One tyrosine anchors the site on this target, a tetratricopeptide repeat protein from sulfur-oxidizing symbionts. Two helices of a 91-residue starting minibinder meet its ring, amid other aromatic side chains, isoleucines and asparagines. The structures are predicted, and every change in binding comes from a computational model's assessment of them, with nothing measured.

Target sequence: MLKKMTLDELKAELNAINSSDNHTRKIEICTQILELIPEEAKDDKFKAFNDRGSTYANLGEYQKAINDYYQSIQ

Starting binder: SIKKFVEKYLERFRKEFEKAKDEEERNRVAADYENAVFSFAIAAVLSGDKSLAEIAREFLDLIEKYASKKYRENSKFYKLAKEAVEELLSR

Predicted starting complex, target first:
Amino acid sequence: MLKKMTLDELKAELNAINSSDNHTRKIEICTQILELIPEEAKDDKFKAFNDRGSTYANLGEYQKAINDYYQSIQ
Amino acid sequence: SIKKFVEKYLERFRKEFEKAKDEEERNRVAADYENAVFSFAIAAVLSGDKSLAEIAREFLDLIEKYASKKYRENSKFYKLAKEAVEELLSR
């Protein structure tokens, strides 16, 4: 059985690895955060999409980055 | 449209710069957004879209206004985005 992380645990890990080059883990965390937050949590939504978008940009995946930046302000 | 969302994103960026109270905070705001600025600049260049490039230039102008010279000289994305946007707009 896979261990499920709470929203608070995911946010804490994202902050801890913020400066790292672990792009795969950053994307995983942001994606899980987006699955857990309610649609009306606009600040959490902005941060998670913006962080995932910036990670895609660091990987050179600019279309994915732009799609996430678009979602961040919806 | 892509331009409408990018302009809305720009307004958020501008407000964060205006709230920053010292050089460290201003450089952090610039760093938080530079990947988005670069992504928009690349999209403008690949599409040949001068109006999108003009919006991207507004982002770059804000970085120039608020971020330190040392930040701007050491940022790979700022330099590349500025060069690409200025080249497209000069055509």
């Amino acid at each position: 059985m896979l261990k499920k992380m709470t929203l608070d645990e995911l946010k804490a890990e994202l902050n801890a690895i913020n400066s790292s080059d672990n792009h795969t883990r950053k994307i995983e965390i942001c994606t899980q955060i987006l699955e857990l937050i309610p649609e009306e949590a606009k600040d959490d939504k902005f941060k998670a999409f913006n962080d995932r978008g910036s990670t895609y940009a660091n990987l050179g995946e600019y279309q994915k980055a732009i799609n996430d930046y678009y979602q961040s302000i919806q | 449209s892509i331009k409408k969302f990018v302009e809305k994103y720009l307004e958020r960026f501008r407000k964060e710069f205006e709230k920053a109270k010292d050089e460290e905070e201003r450089n952090r705001v610039a760093a938080d957004y530079e990947n988005a600025v670069f992504s928009f600049a690349i999209a403008a260049v690949l599409s040949g879209d001068k109006s999108l490039a003009e919006i991207a230039r507004e982002f770059l102008d804000l970085i120039e206004k608020y971020a330190s010279k040392k930040y701007r000289e050491n940022s790979k994305f700022y330099k590349l985005a500025k060069e690409a946007v200025e080249e497209l707009l000069s055509r």

Each round makes replacements in the template, the best binder so far.

The first round puts glutamine in place of Tyr9, glutamate in place of Arg12 and histidine in place of Asn35. Tyr9 hydrogen-bonds to target Asn50 and lies against Tyr69 and Ile73, Arg12 touches target Phe46, and Asn35 hydrogen-bonds to target Asn58 and the Ser54 backbone. Would this variant bind more weakly or more strongly? Much more weakly, the model predicts. No reliable pose emerges, so the loss cannot be assigned to one replacement.

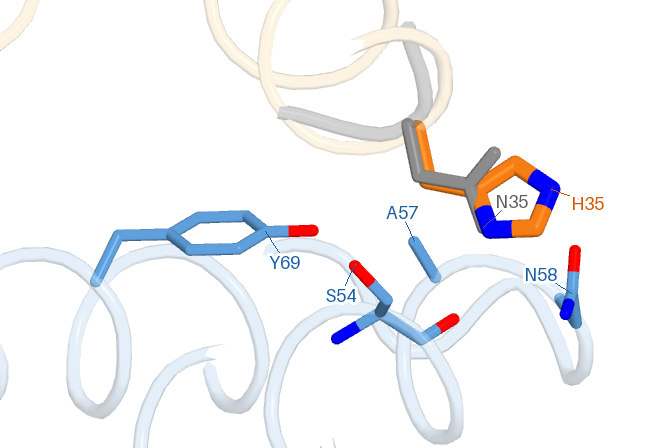
Histidine in place of Asn35, laid onto the template's pose near target Ser54, Ala57, Asn58 and Tyr69, with old side chains gray, new ones orange and target residues blue. Here and below, any dashes link polar atoms that lie close in one sampled model; the text counts only contacts that most of the models share.

Binder Asp32 only grazes target Asn50 and Ser54. Does lysine in place of Asp32 leave binding intact? Yes, and predicted binding improves, making this the template. Lysine brushes the same residues and also target Phe46. Such faint contacts explain little, though the reversed charge or longer side chain may help.

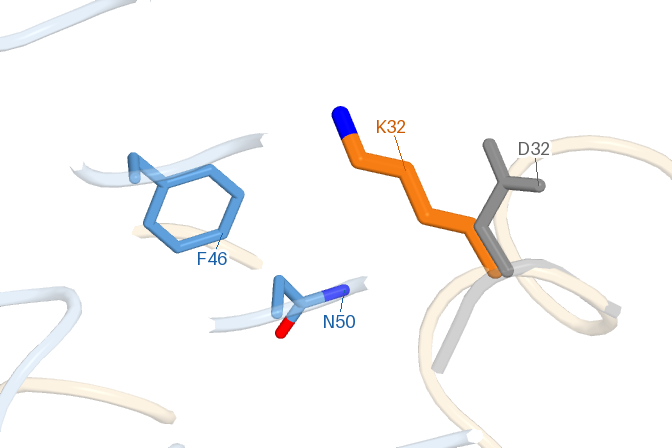
Lysine in place of Asp32, with target Phe46 and Asn50.

Binder Tyr9 rests against target Phe46, Tyr69 and Ile73 and hydrogen-bonds to Asn50. Is binding lower or higher with methionine in place of Tyr9? Far lower, by prediction, with no dependable pose. This template seems to rely on the ring, its hydroxyl or both.

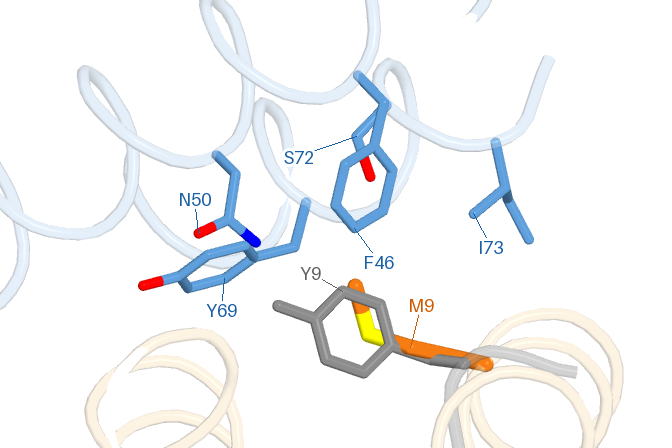
Methionine in place of Tyr9, with target Phe46, Asn50, Tyr69 and Ile73.

Next come histidine in place of Phe5 and phenylalanine in place of both Tyr9 and Tyr33. Phe5 covers target Ile66, Tyr69, Tyr70 and Ile73, Tyr9 holds its bond to target Asn50, and Tyr33 touches target Phe46. Is there any binding penalty? Yes, a large predicted one. The binder shifts, and its His5 hydrogen-bonds to target Asn67 while Ile2 and Val6 reach target Ile66. These gains apparently fail to repay the lost packing and the bonds to target Asn50 and Ser54.

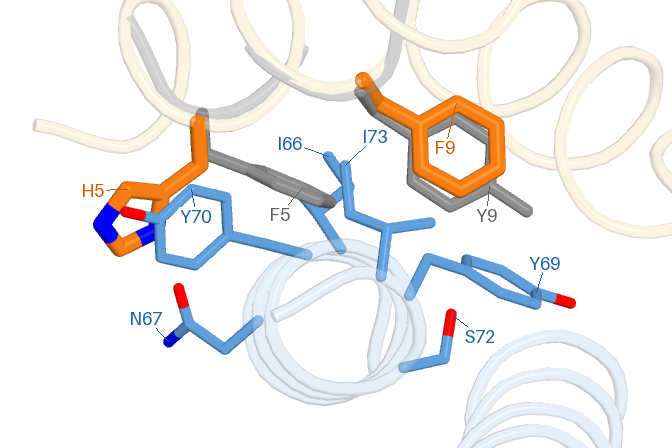
Phenylalanine in place of Tyr9 and histidine in place of Phe5, with the old binder overlaid, near target Ile66, Asn67, Tyr69, Tyr70 and Ile73.

Binder Arg12 and Tyr33 touch target Phe46, and binder Phe38 touches target Tyr62. Is the binder improved by lysine in place of Arg12, phenylalanine in place of Tyr33 and leucine in place of Phe38? It appears not; predicted binding worsens. All three keep their partners, so the contacts leave this unexplained.

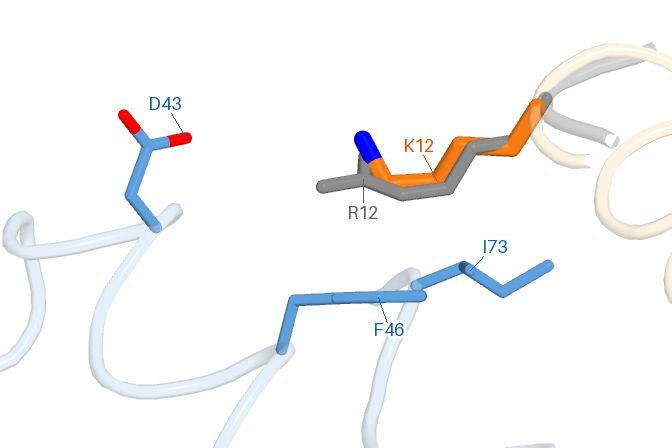
Lysine in place of Arg12, with target Asp43, Phe46 and Ile73.

Take tryptophan in place of Phe5, phenylalanine in place of Tyr9 and serine in place of Asn35. The old rings cover the patch around target Tyr69 and Ile73, while Tyr9 and Asn35 hydrogen-bond to target Asn50, Ser54 and Asn58. Would binding be weaker or stronger? Much weaker, most likely. The new rings keep the packing partners and Ser35 bonds to target Ser54 and Tyr69, but the links to Asn50 and Asn58 disappear. Their loss, or tryptophan's bulk, may be responsible.

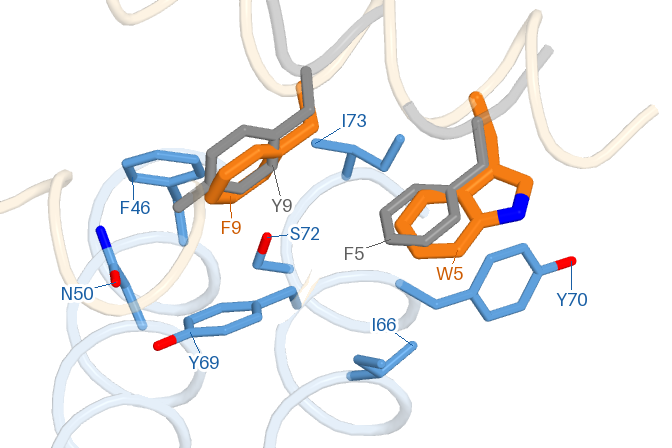
Phenylalanine in place of Tyr9 and tryptophan in place of Phe5, with target Phe46, Asn50, Ile66, Tyr69, Tyr70 and Ile73.

Binder Ala36 meets target Tyr69 through packing and a backbone hydrogen bond, whereas binder Glu16 and Arg91 have no lasting target contact. Does binding survive leucine in place of Glu16, glycine in place of Ala36 and glutamine in place of Arg91? No, it is predicted to suffer badly, and the pose becomes uncertain. Glycine is a plausible suspect, since it removes a methyl group from the interface and tends to loosen helices.

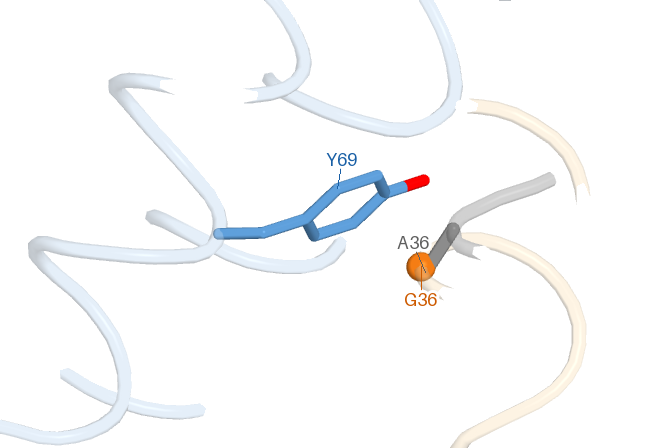
Glycine in place of Ala36, with target Tyr69.

Now consider lysine in place of Phe5, methionine in place of Tyr9 and threonine in place of Ser39. The two rings share target Tyr69 and Ile73, Tyr9 bonds to target Asn50, and Ser39 touches target Ile66. Is binding lower or higher? Higher, in the model, and all three enter the template.

The binder shifts, its Arg12 and Tyr33 leaving target Phe46 as its Ile2 and Val6 reach target Ile66. Lys5 hydrogen-bonds to target Asn67 and lies along Tyr70, Met9 spreads over target Tyr69, Tyr70 and Ile73, and Thr39 touches target Ala57 and hydrogen-bonds to Tyr69. Methionine alone fared badly, so its value evidently depends on its neighbours. The fourth round moved similarly and lost, which suggests that the side chains filling the new pose matter too.

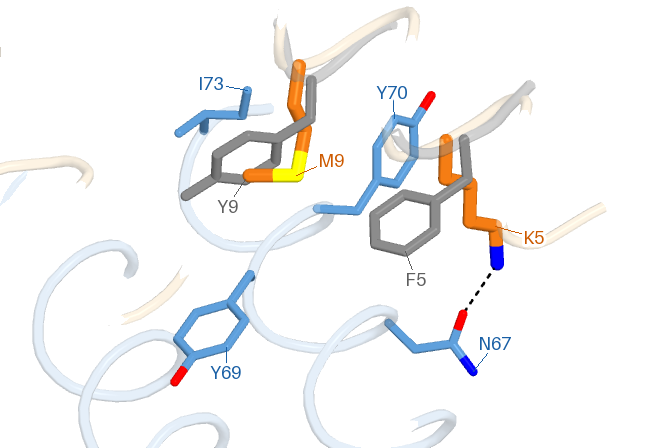
Methionine in place of Tyr9 and lysine in place of Phe5, with the old binder overlaid, near target Asn67, Tyr69, Tyr70 and Ile73.

Binder Ile42 just brushes target Tyr62, and binder Phe17 and Arg91 make no consistent target contact. Is there a penalty for leucine in place of Phe17, glutamate in place of Ile42 and glutamine in place of Arg91? None; the prediction is a bonus, and all three carry forward. Glu42 packs against target Tyr62 and hydrogen-bonds to it, although binder Asn35 slips off target Ser54. A carboxylate suits a tyrosine hydroxyl, making this the likeliest source of the gain, though it is not tested alone.

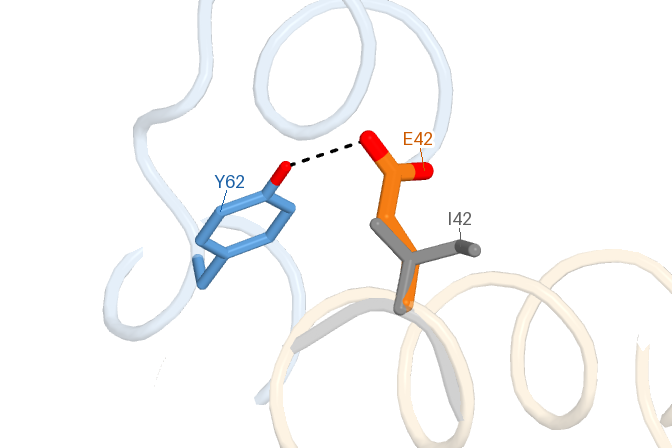
Glutamate in place of Ile42, with target Tyr62.

Binder Lys5, Asn35 and Glu42 now hydrogen-bond to target Asn67, Asn50 and Tyr62, respectively. Is the binder improved by isoleucine in place of Lys5, alanine in place of Asn35 and valine in place of Glu42? It appears not; computed binding falls sharply. Each new side chain still touches a target tyrosine, but the hydrogen bonds are gone, and nonpolar contact seems a poor substitute.

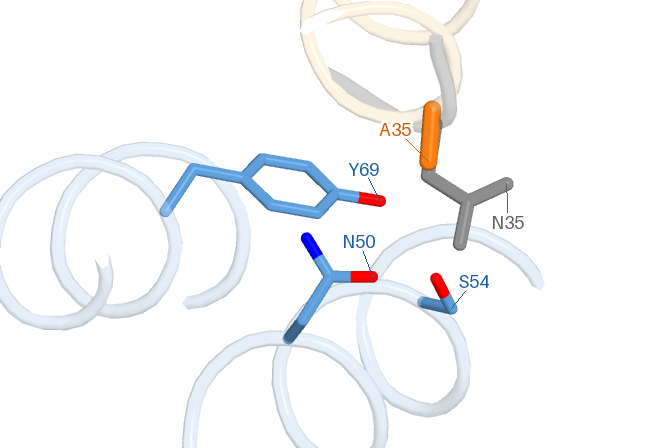
Alanine in place of Asn35, with target Asn50, Ser54 and Tyr69.

Binder Phe40 sits against target Ile66, while binder Glu42 and Leu46 meet target Tyr62. With serine in place of Phe40, leucine in place of Glu42 and phenylalanine in place of Leu46, would binding be weaker or stronger? Weaker, most likely. Target Tyr62 keeps its packing but loses the hydrogen bond, and Ser40 scarcely reaches target Ile66. Either loss could outweigh a new contact between binder Lys32 and target Ile73.

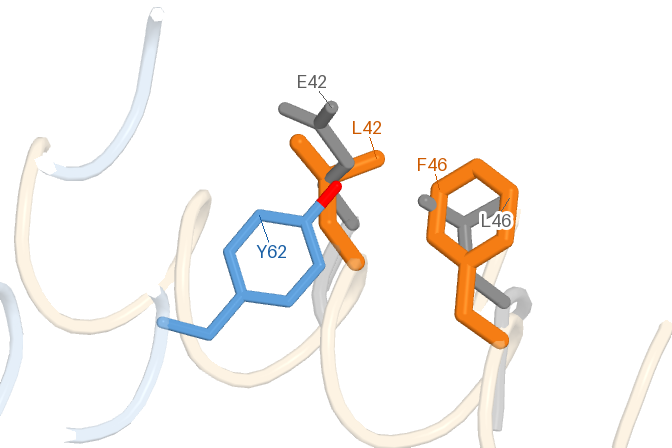
Leucine in place of Glu42 and phenylalanine in place of binder Leu46, with target Tyr62.

Binder Arg12 hydrogen-bonds to the backbone of target Ile73, Ala36 touches target Tyr69, and Phe40 touches target Ile66. Do leucine in place of Arg12, glutamate in place of Ala36 and tyrosine in place of Phe40 leave binding intact? No, the predicted damage is severe, with no trustworthy pose. Pressing a carboxylate against the Tyr69 ring could be costly, but the other replacements may contribute.

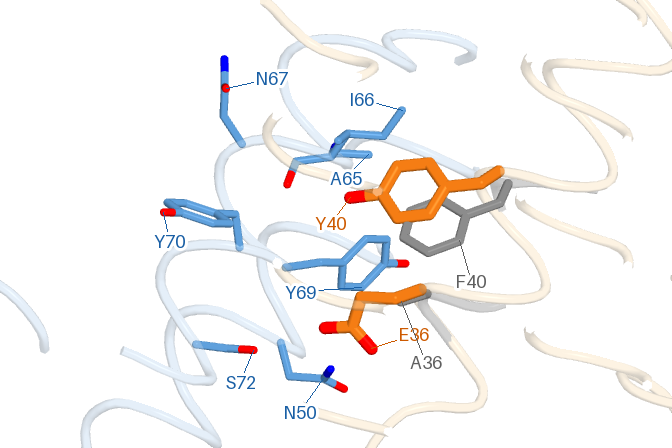
Tyrosine in place of Phe40 and glutamate in place of Ala36, laid onto the template's pose near target Asn50, Ile66 and Tyr69.

Binder Lys5 bonds to target Asn67 and lies along Tyr70. Is binding lower or higher with alanine in place of Lys5? Lower, as modelled. Alanine still touches target Tyr70 but cannot bond to Asn67. This lone replacement shows that lysine contributes, probably through its reach and polar tip.

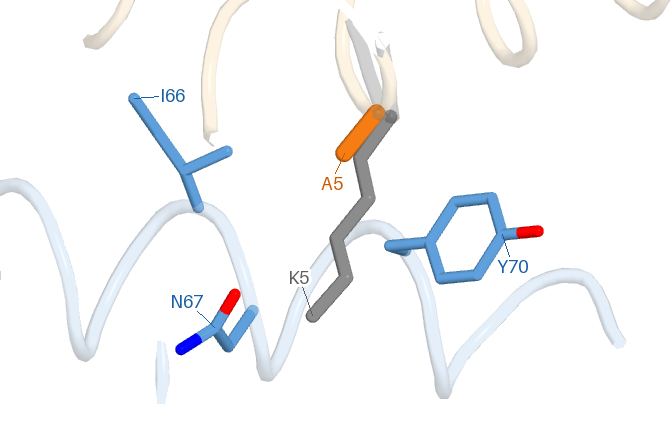
Alanine in place of Lys5, with target Ile66, Asn67 and Tyr70.

Binder Lys8 touches target Tyr70, Tyr33 touches target Ile73, and Thr39 bonds to target Tyr69. Is there a penalty for glutamate in place of Lys8, alanine in place of Tyr33 and valine in place of Thr39? Yes, a heavy one is predicted. Glu8 gains a hydrogen bond to target Tyr70, but Ala33 loses contact and binder Asn35 leaves target Tyr69. Valine keeps threonine's shape and packing without its hydroxyl, so the missing bond to Tyr69 may be part of the cost.

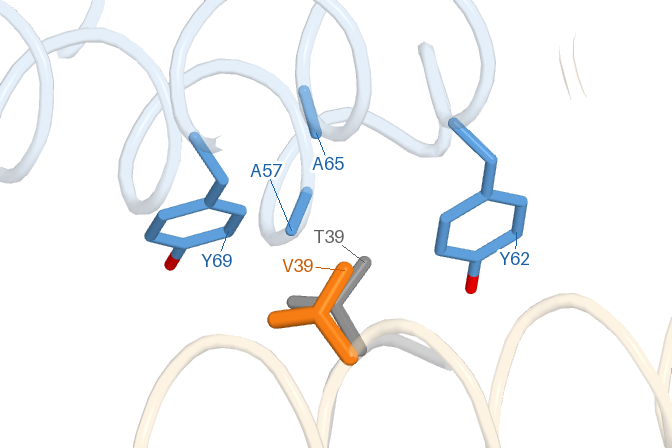
Valine in place of Thr39, with target Ala57, Tyr62, Ala65 and Tyr69.

Binder Val6, Lys32 and Ala36 touch target Ile66, Phe46 and Tyr69, respectively. Is the binder improved by isoleucine in place of Val6, threonine in place of Lys32 and methionine in place of Ala36? It appears not; predicted binding is far worse. The pose moves, and binder Arg12 gains a salt bridge to target Asp43, but Lys5 loses target Asn67 and positions 2 and 6 leave target Ile66. Added bulk may be prying the binder from its seat.

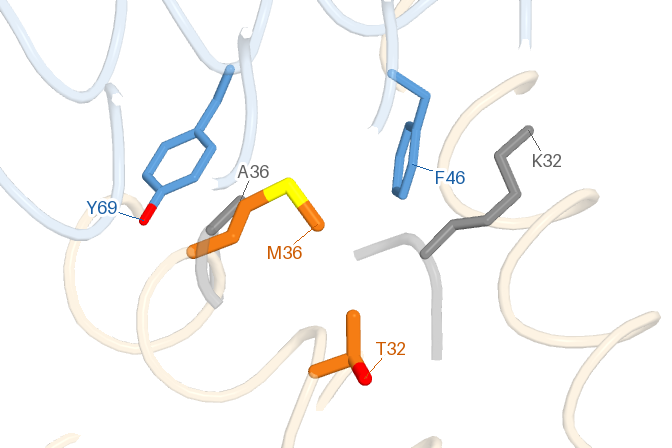
Methionine in place of Ala36 and threonine in place of Lys32, with target Phe46 and Tyr69.

Binder Lys5 and Lys8 flank target Tyr70, Lys5 also bonds to target Asn67, and Ala36 meets target Tyr69. Would arginine in place of Lys5, alanine in place of Lys8 and serine in place of Ala36 weaken or strengthen binding? Weaken it greatly, most likely. Arg5 and Ser36 keep their partners, while Ala8 hardly reaches target Tyr70. That small change in contacts does not readily explain so large a loss.

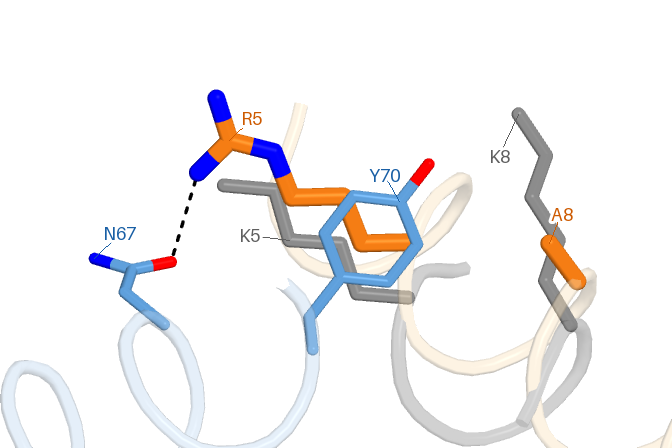
Arginine in place of Lys5 and alanine in place of Lys8, with target Asn67 and Tyr70.

Binder Ala36 and Thr39 touch target Tyr69, with Thr39 hydrogen-bonded to it and Glu42 to target Tyr62. Do methionine in place of Ala36, leucine in place of Thr39 and valine in place of Glu42 leave binding intact? No, predicted binding drops steeply. Leu39 spreads onto target Tyr62, Ala65 and Ile66, but both hydrogen bonds vanish, as does the one from binder Asn35 to target Asn50. Wider packing apparently cannot replace them.

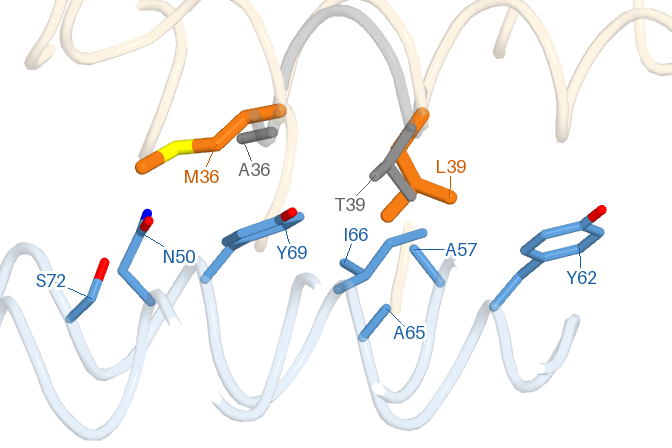
Leucine in place of Thr39 and methionine in place of Ala36, with target Asn50, Ala57, Tyr62, Ile66 and Tyr69.

The best design is the ninth round's, carrying Lys5, Met9, Leu17, Lys32, Thr39, Glu42 and Gln91. It has a confidently modelled interface and is predicted to bind far better than the start.

Final binder: SIKKKVEKMLERFRKELEKAKDEEERNRVAAKYENAVFTFAEAAVLSGDKSLAEIAREFLDLIEKYASKKYRENSKFYKLAKEAVEELLSQ

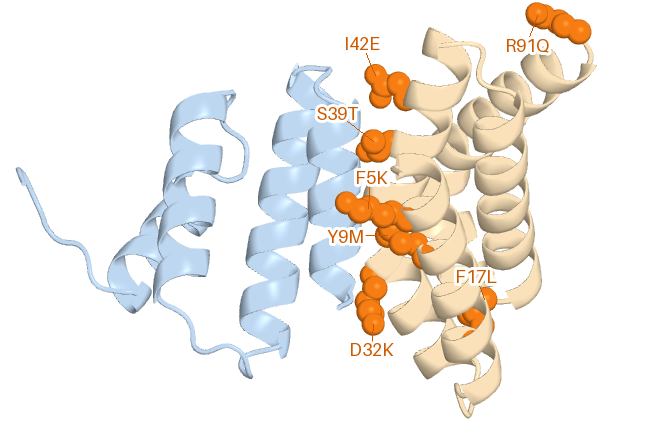
The final complex, with the target pale blue, the binder pale orange and side chains that differ from the start as orange spheres.

The predictions favor a binder that packs against this target's tyrosines while hydrogen-bonding to them and to nearby asparagines. Around target Tyr69, that means threonine at binder position 39, asparagine at 35 reaching target Asn50, and small, nonpolar alanine at 36. Target Tyr62 suits glutamate at 42, and target Asn67 and Tyr70 suit lysine at 5. Lysine also beats aspartate at 32, beside target Phe46. Binder Ile2, Val6 and Phe40 cover target Ile66, while Met9, Arg12 and Tyr33 cover target Ile73, with methionine favored only alongside the replacements at 5 and 39.

The predictions discourage nonpolar replacements for the final design's hydrogen-bonding residues at 5, 35, 39 and 42, and any departure tried from Ala36. Among those warnings, only the one at position 5 rests on a lone replacement.